Interviewer: The target is the TonB C-terminal domain-containing protein from Paremcibacter congregatus, and the binder is a small three-helix protein.

Target sequence: MMNIKHMIKIAVATALISLPFVSVNSASANEVADWQGKVGQKIAKKQIYPRSAMRKEIEGSAKIKVSIARTGEIKNFEMIEKTGHDVLDQEVPKLMDRLNPLPTPPASLTDDQLSFVMPISWRLQ

Starting binder sequence: SAITRRERRVILRLLDRTVERVRRDGDVAAGRAFLERVRPLVRSPGDLQFYHAAEHEIEEAIAAL

In silico complex, binder last:
């Protein structure tokens, strides 16, 4: 049986964060991957499945366009794909508040790459 | 195996009662024991989201004491 820390790592892998293409060298790619992992871990930790949605077995996925400062502060966000359920969609702004600030991004991310798509899913499986 | 739909419904009822015991009676130990009993059942990403939701509610109830 995997412990909760290992399950958090698995959840991070399934909540893949989409970033624009970065210049690839081994050091920069490692830094970006490490940062993406930290962001995913924070999402998994701060995400809350609303009680009413869980009771009604409502599942859904959203894609959120997020812009951050070099400090990791969330400057703005926009739901570019909604979950199809009001109860889950209404959780998104609350999650953004709890995520703020994100882990500080590495210097190897360009200014354009500080805007990215964050996939979020609520699942019971 | 992962938490089944039937098991989840039972655990949610126990969560409701446990949160009430924490809020009404200050029974922090009941809240902690509930989380300890559920934690080994976590197998899937959905189980993890369920556990985090339960943990959040119990921690909020404890913080409100």
């Amino acid at each position: 049986m995997m412990n909760i820390k290992h399950m958090i790592k698995i959840a991070v892998a399934t909540a893949l964060i989409s970033l624009p293409f970065v210049s690839v060298n081994s050091a920069s790619a490692n830094e970006v991957a490490d940062w993406q992992g930290k962001v995913g871990q924070k999402i998994a930790k701060k995400q809350i499945y609303p009680r009413s949605a869980m009771r009604k077995e409502i599942e859904g996925s959203a894609k959120i366009k997020v812009s951050i400062a070099r400090t990791g502060e969330i400057k703005n966000f926009e739901m570019i794909e909604k979950t199809g359920h009001d109860v889950l969609d209404q959780e998104v702004p609350k999650l953004m508040d709890r995520l703020n600030p994100l882990p500080t991004p590495p210097a190897s991310l360009t200014d354009d790459q500080l805007s990215f798509v964050m996939p979020i899913s609520w699942r019971l499986q | 195996s992962a938490i089944t739909r039937r098991e989840r419904r039972v655990i949610l009822r126990l969560l409701d009662r446990t949160v009430e015991r924490v809020r009404r009676d200050g029974d922090v130990a009941a809240g902690r024991a509930f989380l300890e009993r559920v934690r080994p059942l976590v197998r899937s990403p959905g189980d993890l989201q369920f556990y985090h939701a339960a943990e959040h509610e119990i921690e909020e109830a404890i913080a409100a004491l």

Every structure and every effect discussed here is computed from models of the interface; none is an experimental measurement. The reference is always the best design so far, at first the starting binder. The first trial makes two substitutions, D16E in helix 1 and E57I in helix 3. What do the old residues do?

Designer: Both are acids that form salt bridges with the target's R51. D16E keeps the charge on a longer side chain, while E57I replaces charge with grease. The pair scores far below the reference, which stays as it is. The variant has no reliable modelled pose, so its new contacts can't be read. Losing a negative charge beside the target's arginine probably hurts, but the trial can't separate the two substitutions.

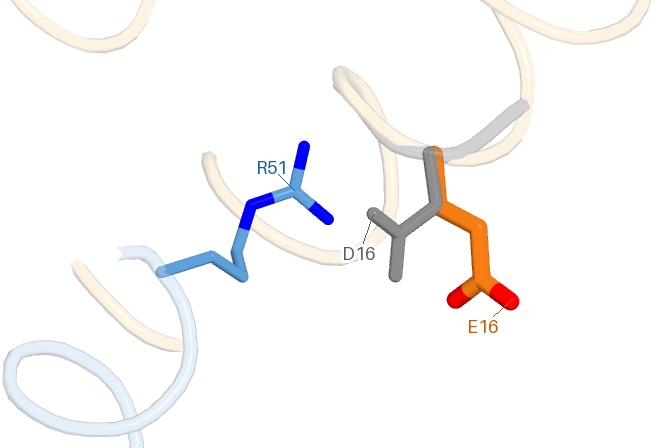
Close-up of D16E, with the variant laid onto the earlier design's pose: old side chain gray, new one orange, target residue R51 blue. These views use one predicted model apiece and draw its polar contacts as dashes; the text follows the consensus of the predictions, so the two can differ.

Interviewer: The next trial pairs F50L with H52Q, both in helix 3. What is there beforehand?

Designer: F50 packs against the target's M54, and the side chain of H52 hydrogen-bonds to the backbone of the target's A44. With both substitutions, the design scores above the reference, by a plain margin. L50 still packs against M54, Q52 still bonds to the A44 backbone, and the binder's V42 now reaches the target's M7. Both new residues do the old jobs, so perhaps the smaller leucine simply fits better, though the gain belongs to the pair. F50L and H52Q are carried forward into the new reference.

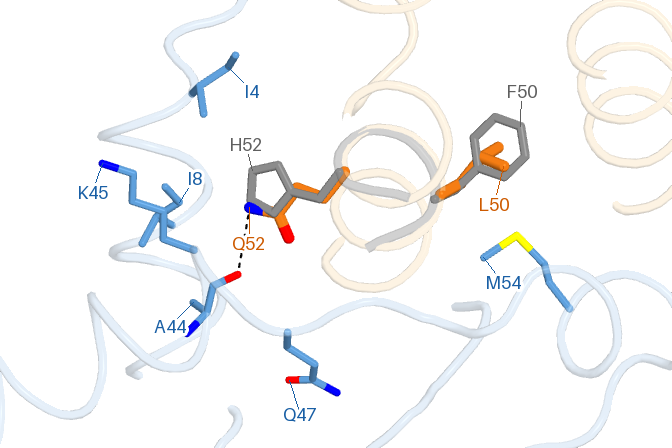
Close-up of F50L and H52Q, with target residues I4, I8, A44, K45, Q47 and M54.

Interviewer: Now D16Q in helix 1 comes together with Q49L in helix 3. What is at stake?

Designer: In the new reference, D16 forms salt bridges with two target arginines, R51 and R55. Q49 packs on the target's Y49, and its side chain hydrogen-bonds to the backbone of the target's S121 and R123. This trial scores far below the reference, so neither substitution is kept. The model offers no dependable pose. D16Q removes a charge and Q49L removes hydrogen-bonding ability, and either loss could plausibly account for the drop.

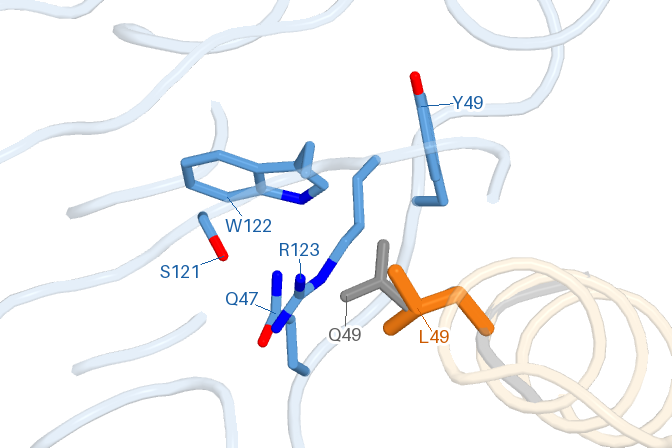
Close-up of Q49L, with the variant laid onto the earlier design's pose and target residues Q47, Y49, S121, W122 and R123.

Interviewer: Q49L returns in the next trial, this time with L50F, which restores the starting residue at position 50. What changes?

Designer: Q49 has the contacts just described, and L50 packs on the target's M54. The result again falls far below the reference, which is unchanged. Here the pose is readable: L49 packs on the target's Q47 and Y49 but has lost the bonds to the S121 and R123 backbone, while F50 still covers M54. The binder's R8 also loses its contact with M54. The likeliest cost is that leucine can't satisfy those polar backbone groups, although L50F may contribute.

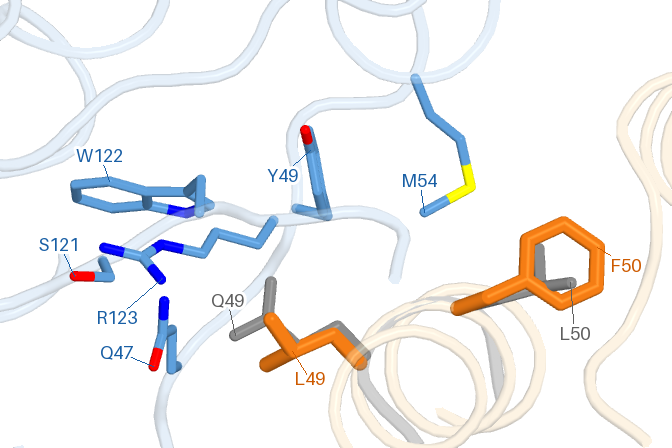
Close-up of Q49L and L50F, with target residues Q47, Y49, M54, S121, W122 and R123.

Interviewer: Next come P40E in helix 2 and Q52E in helix 3. What do P40 and Q52 contribute?

Designer: P40 only grazes the target's M1, whereas Q52 holds the hydrogen bond to the A44 backbone. The double substitution scores far below the reference and is dropped. No trustworthy pose emerges, so the fate of that bond is unknown. Both changes add negative charge, one of them beside a methionine, which may be unwelcome; which matters more is open.

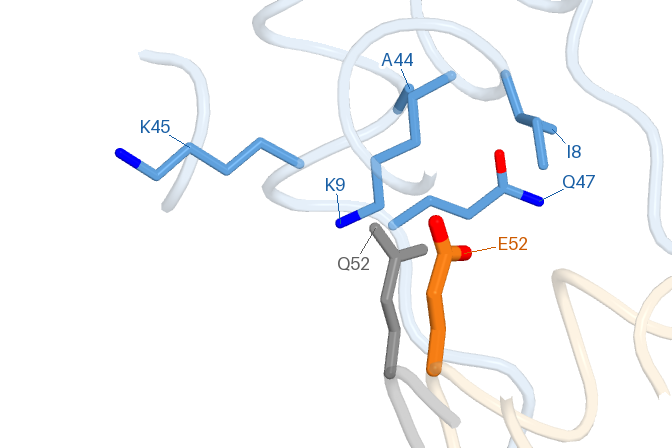
Close-up of Q52E, with target residues I8, K9, A44, K45 and Q47.

Interviewer: Two larger aromatic residues are tried next in helix 3, L50W and H56Y. What are they replacing?

Designer: L50 packs on the target's M54, and H56 packs on the target's I48. With the aromatics in place, the design scores far below the reference. Yet W50 still touches M54 and Y56 still touches I48; the only listed loss is R8's contact with M54. The extra bulk may crowd that neighbor, but the contacts don't fully explain so large a drop. The reference keeps L50 and H56.

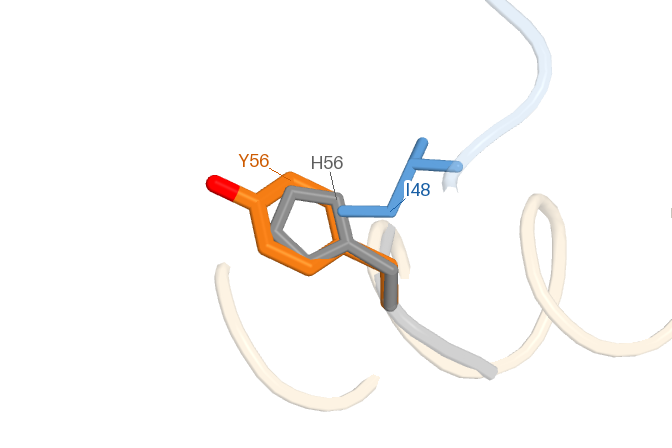
Close-up of H56Y, with target residue I48.

Interviewer: What about R8L in helix 1 with P45F at the start of helix 3?

Designer: R8 does double duty, packing on the target's M54 and L124 and forming a salt bridge with the target's E57. P45 sits lightly against the target's R123 and Q125. This trial also scores far below the reference. F45 gains real contacts, with A11, S121 and R123 of the target, and the binder's R5 picks up L124 and a salt bridge with the target's E59, while no longer packing on E57. L8, however, keeps only L124. Giving up R8's charge opposite an acid is a likely cause, and the new contacts don't make up for whatever is lost. Both substitutions are discarded.

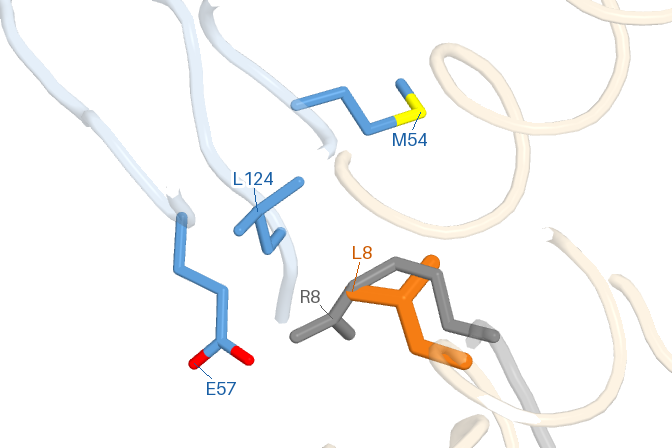
Close-up of R8L, with target residues M54, E57 and L124.

Interviewer: Helix 3 is next again, with Q49Y and H56I. What could change at those two positions?

Designer: Q49 stands to lose its bonds to the S121 and R123 backbone and its packing on the target's Y49; H56 packs on I48. The pair lands far below the reference, which stands. The modelled pose isn't reliable enough to show what Y49 or I56 of the binder touches. Tyrosine is much bulkier than glutamine, so it may not fit the same spot, but H56I shares the blame.

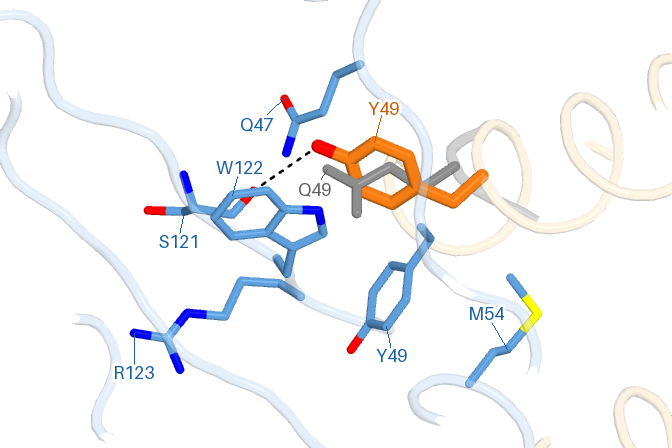
Close-up of Q49Y, with target residues Q47, Y49, M54, S121, W122 and R123.

Interviewer: The following trial stays in helix 1, with R5E and L12G. What are the original roles?

Designer: R5 packs on the target's E57 and forms a salt bridge with it. L12 packs on the target's R51, M54 and R55. The outcome is far below the reference, and neither substitution survives. There is no confident placement to inspect. R5E would set acid against acid, and L12G removes a whole side chain from a greasy contact, so both changes look costly on chemical grounds.

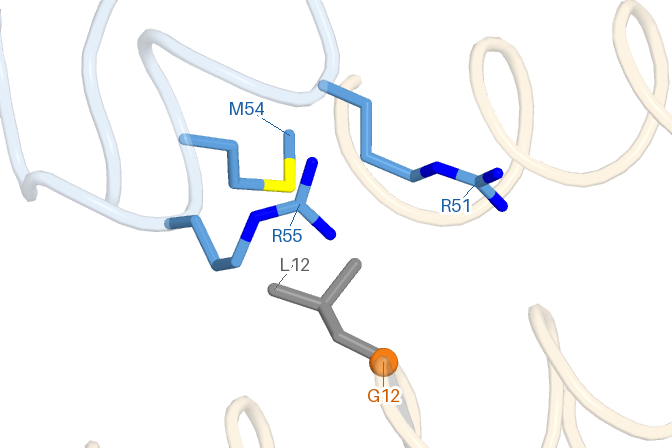
Close-up of L12G, with the variant laid onto the earlier design's pose and target residues R51, M54 and R55.

Interviewer: Then L15K in helix 1 is combined with P40V in helix 2. What do those residues touch?

Designer: L15 packs on the target's R51, and P40 has just a light contact with M1. Together the substitutions score far below the reference, so L15 and P40 stay. The new contacts can't be judged, because the pose is uncertain. L15K places a positive charge near a target arginine, and that repulsion is a reasonable suspect; the part played by P40V is unclear.

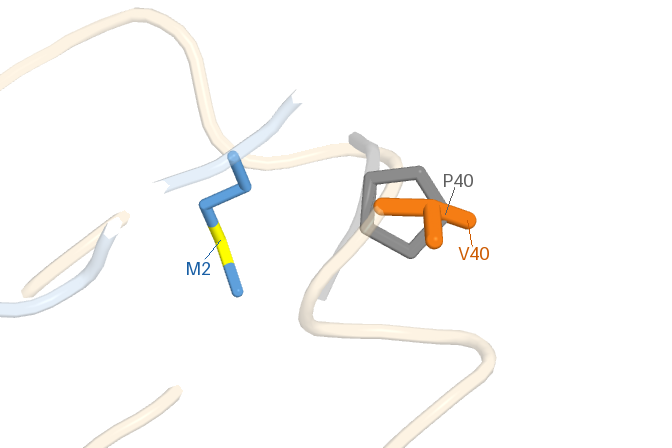
Close-up of P40V, with the variant laid onto the earlier design's pose and target residue M2.

Interviewer: R43G, in the loop before helix 3, now comes with Q49R. What do we know about both sites?

Designer: R43 merely brushes the target's M7, while Q49 has its packing and its two backbone bonds. This version scores far below the reference. G43 still brushes M7. R49 packs on the target's Y49 and bonds to Q47, but the bonds to S121 and R123 are gone. Elsewhere, D16 loses its salt bridge with R55, and G46 loses a backbone-to-backbone hydrogen bond with the target's Q125. One new bond probably can't repay several lost ones. The reference is unchanged.

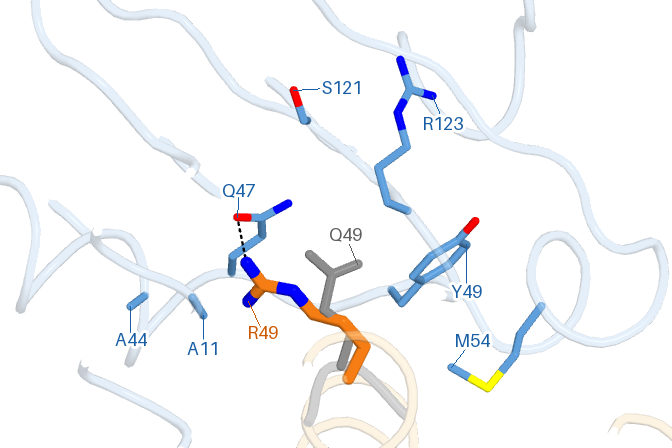
Close-up of Q49R, with target residues A11, A44, Q47, Y49, M54, S121 and R123.

Interviewer: Two leucines are replaced next: L15H in helix 1 and L48E in helix 3. Where do they sit?

Designer: L15 packs on the target's R51, and L48 packs on M7 and I8. The paired change scores far below the reference and isn't adopted. Its pose can't be trusted in detail. Putting a charged glutamate against a methionine and an isoleucine is a poor chemical match, which may explain much of the drop, though L15H isn't cleared.

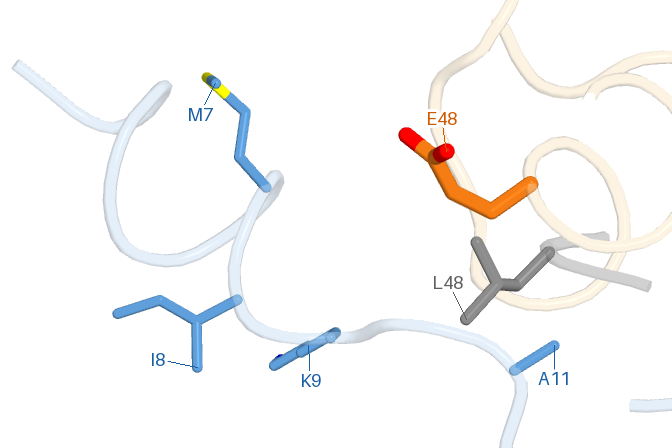
Close-up of L48E, with target residues M7, I8, K9 and A11.

Interviewer: How about R39S in helix 2 with H56L in helix 3?

Designer: R39 lays its long side chain against the target's I4, and H56 packs on I48. Again the design scores far below the reference, and both old residues remain. S39 scarcely reaches I4, while L56 still packs on I48. Serine's short side chain may leave I4 poorly covered, but that seems a small loss for so large an effect, and the contacts don't settle it.

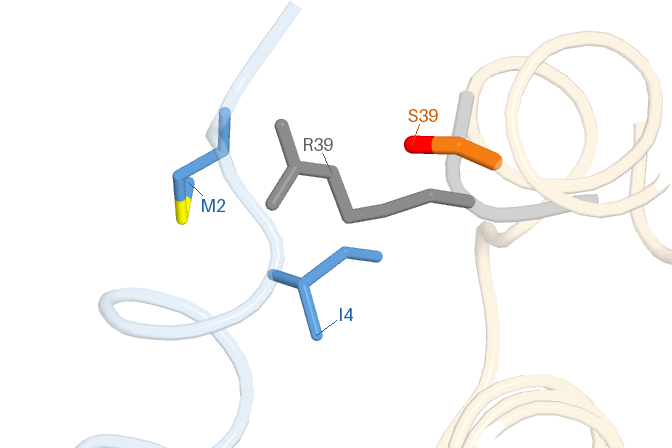
Close-up of R39S, with target residues M2 and I4.

Interviewer: The next trial combines A53F and H56R, one turn apart in helix 3. What is the situation before them?

Designer: A53 only skims the target's Y49 and M54, and H56 packs on I48. With both substitutions, the design scores far above the reference. F53 now packs firmly on the target's R51 and M54, and R56 keeps the contact with I48; R8 gives up its contact with M54. The large aromatic ring probably fills space that alanine leaves open, although the trial doesn't isolate it from H56R. Both substitutions are carried forward, alongside F50L and H52Q.

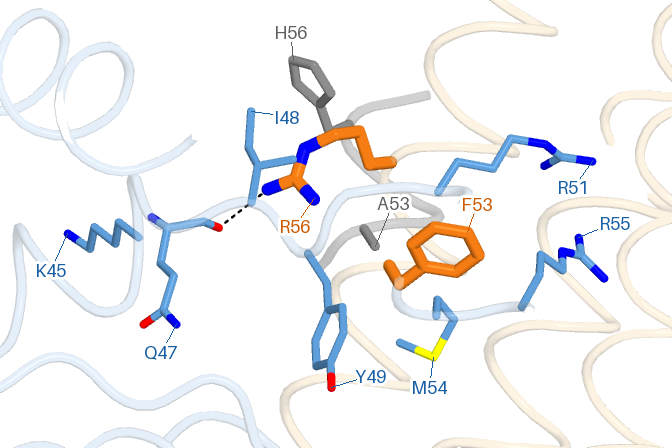
Close-up of A53F and H56R, with target residues K45, Q47, I48, Y49, R51, M54 and R55.

Interviewer: On that new reference, S44D in the loop is paired with Q52I in helix 3. What do S44 and Q52 do?

Designer: S44 makes a faint contact with the target's Q125, and Q52 still bonds to the A44 backbone. The trial scores below the reference, though not as far below as most of the others. D44 now brushes M7, and I52 has only a weak contact with A44. There are gains elsewhere: the binder's S1 packs on Q125, and Q49 on W122. Isoleucine can't form the side-chain hydrogen bond, which is probably part of the cost. S44 and Q52 stay.

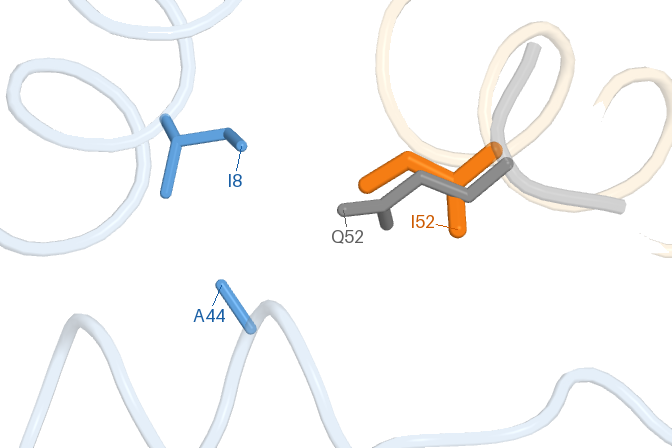
Close-up of Q52I, with target residues I8 and A44.

Interviewer: Y51H and E57L, both in helix 3, come next. What are the existing contacts?

Designer: Y51 packs on the target's I4, and the binder's E57 forms its salt bridge with R51. The pair scores far below the reference and is rejected. No dependable pose is available. E57L takes away the charge that answers the target's arginine, a likely cost, while the share due to Y51H is unknown.

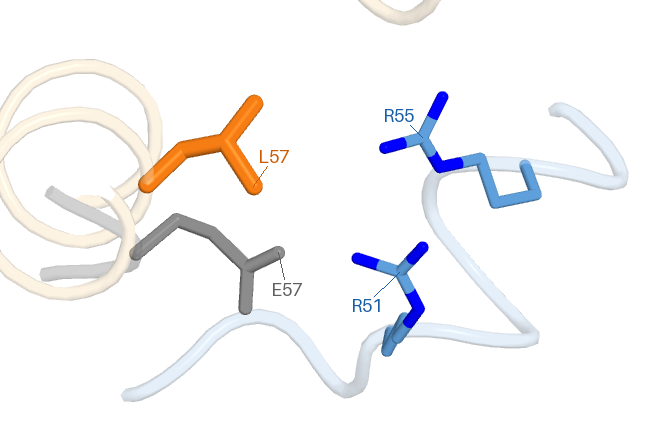
Close-up of E57L, with the variant laid onto the earlier design's pose and target residues R51 and R55.

Interviewer: D16E is then tried again, now with R39L in helix 2. Has anything changed around them?

Designer: D16 now bridges to the target's R55, and R39 lightly touches M1 and I4. This combination, too, scores far below the reference, which keeps D16 and R39. The pose is too uncertain to read. Glutamate has the right charge, so its extra length may be the trouble, but R39L changes at the same time.

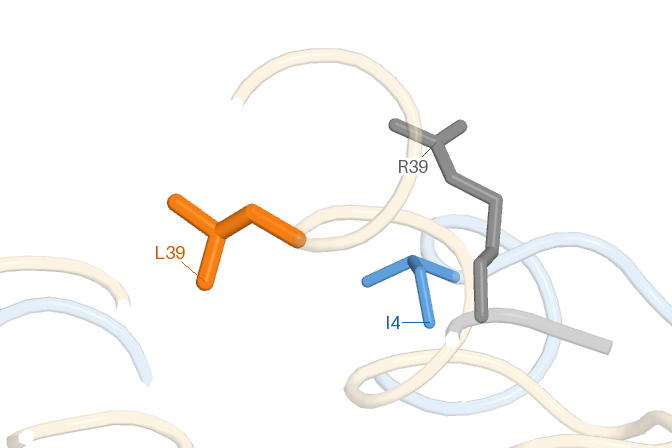
Close-up of R39L, with the variant laid onto the earlier design's pose and target residue I4.

Interviewer: And S44T in the loop with F53L in helix 3?

Designer: S44 barely meets the target's Q125, and F53 packs on R51 and M54. The result is far below the reference. Oddly, the contacts look healthy: T44 packs on Q125, L53 still packs on R51 and M54, and R8 regains M54. Leucine lacks the aromatic ring and is smaller, which may matter here, but the contacts alone don't explain the drop. Neither substitution is kept.

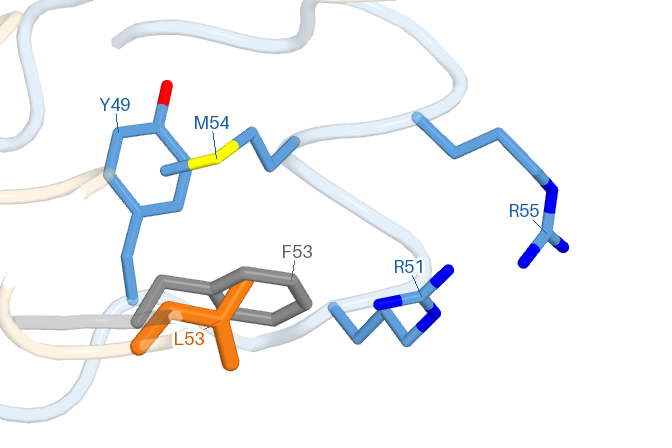
Close-up of F53L, with target residues Y49, R51, M54 and R55.

Interviewer: Which design is the overall best, then?

Designer: The one with F50L, H52Q, A53F and H56R. It is predicted to be far better than the starting binder.

Final binder sequence: SAITRRERRVILRLLDRTVERVRRDGDVAAGRAFLERVRPLVRSPGDLQLYQFAEREIEEAIAAL

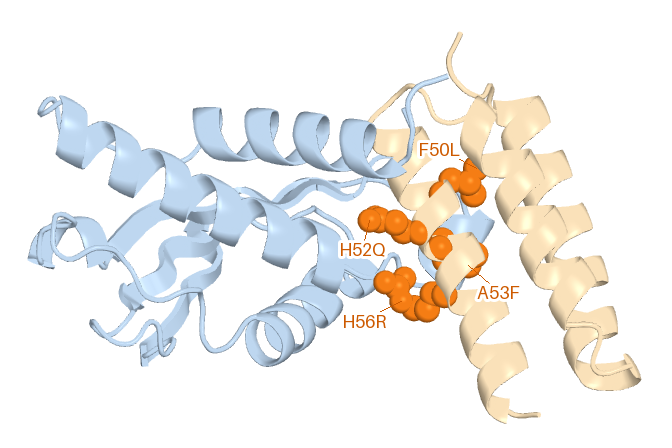
The whole final complex, with the target pale blue, the binder pale orange, and the side chains that differ from the start shown as orange spheres.

Interviewer: What does this target want from a binder?

Designer: The predictions favor matched charges around a greasy center. In helix 1, R5, R8 and R9 face the target's E57, so positive side chains suit that edge. D16 and the binder's E57 answer the arginines R51 and R55. Position 16 does poorly as either glutamate or glutamine, and position 57 as either isoleucine or leucine, always alongside another substitution.

Between the charges, the target's M54 wants hydrophobic cover from L12, L50 and F53. Size matters by position: the predictions favor leucine at 50 and phenylalanine at 53, but every comparison there involves a second change. L48 covers M7 and I8, where a charged residue is a poor bet, and Y51 covers I4.

Polar side chains are needed where the target exposes its backbone. Q49 looks hard to replace: leucine, tyrosine and arginine all score far below, though never tested alone. Q52 serves A44, and neither glutamate nor isoleucine does well in its place. At position 56, arginine is in the best design, while tyrosine, isoleucine and leucine appear only in trials that fall far below, yet the contact with I48 doesn't reveal why.

The main things to avoid are removing or reversing a paired charge, putting grease where a backbone bond is needed, and trusting added contacts by themselves. P45F and S44T both gain contacts in trials that score far below the reference.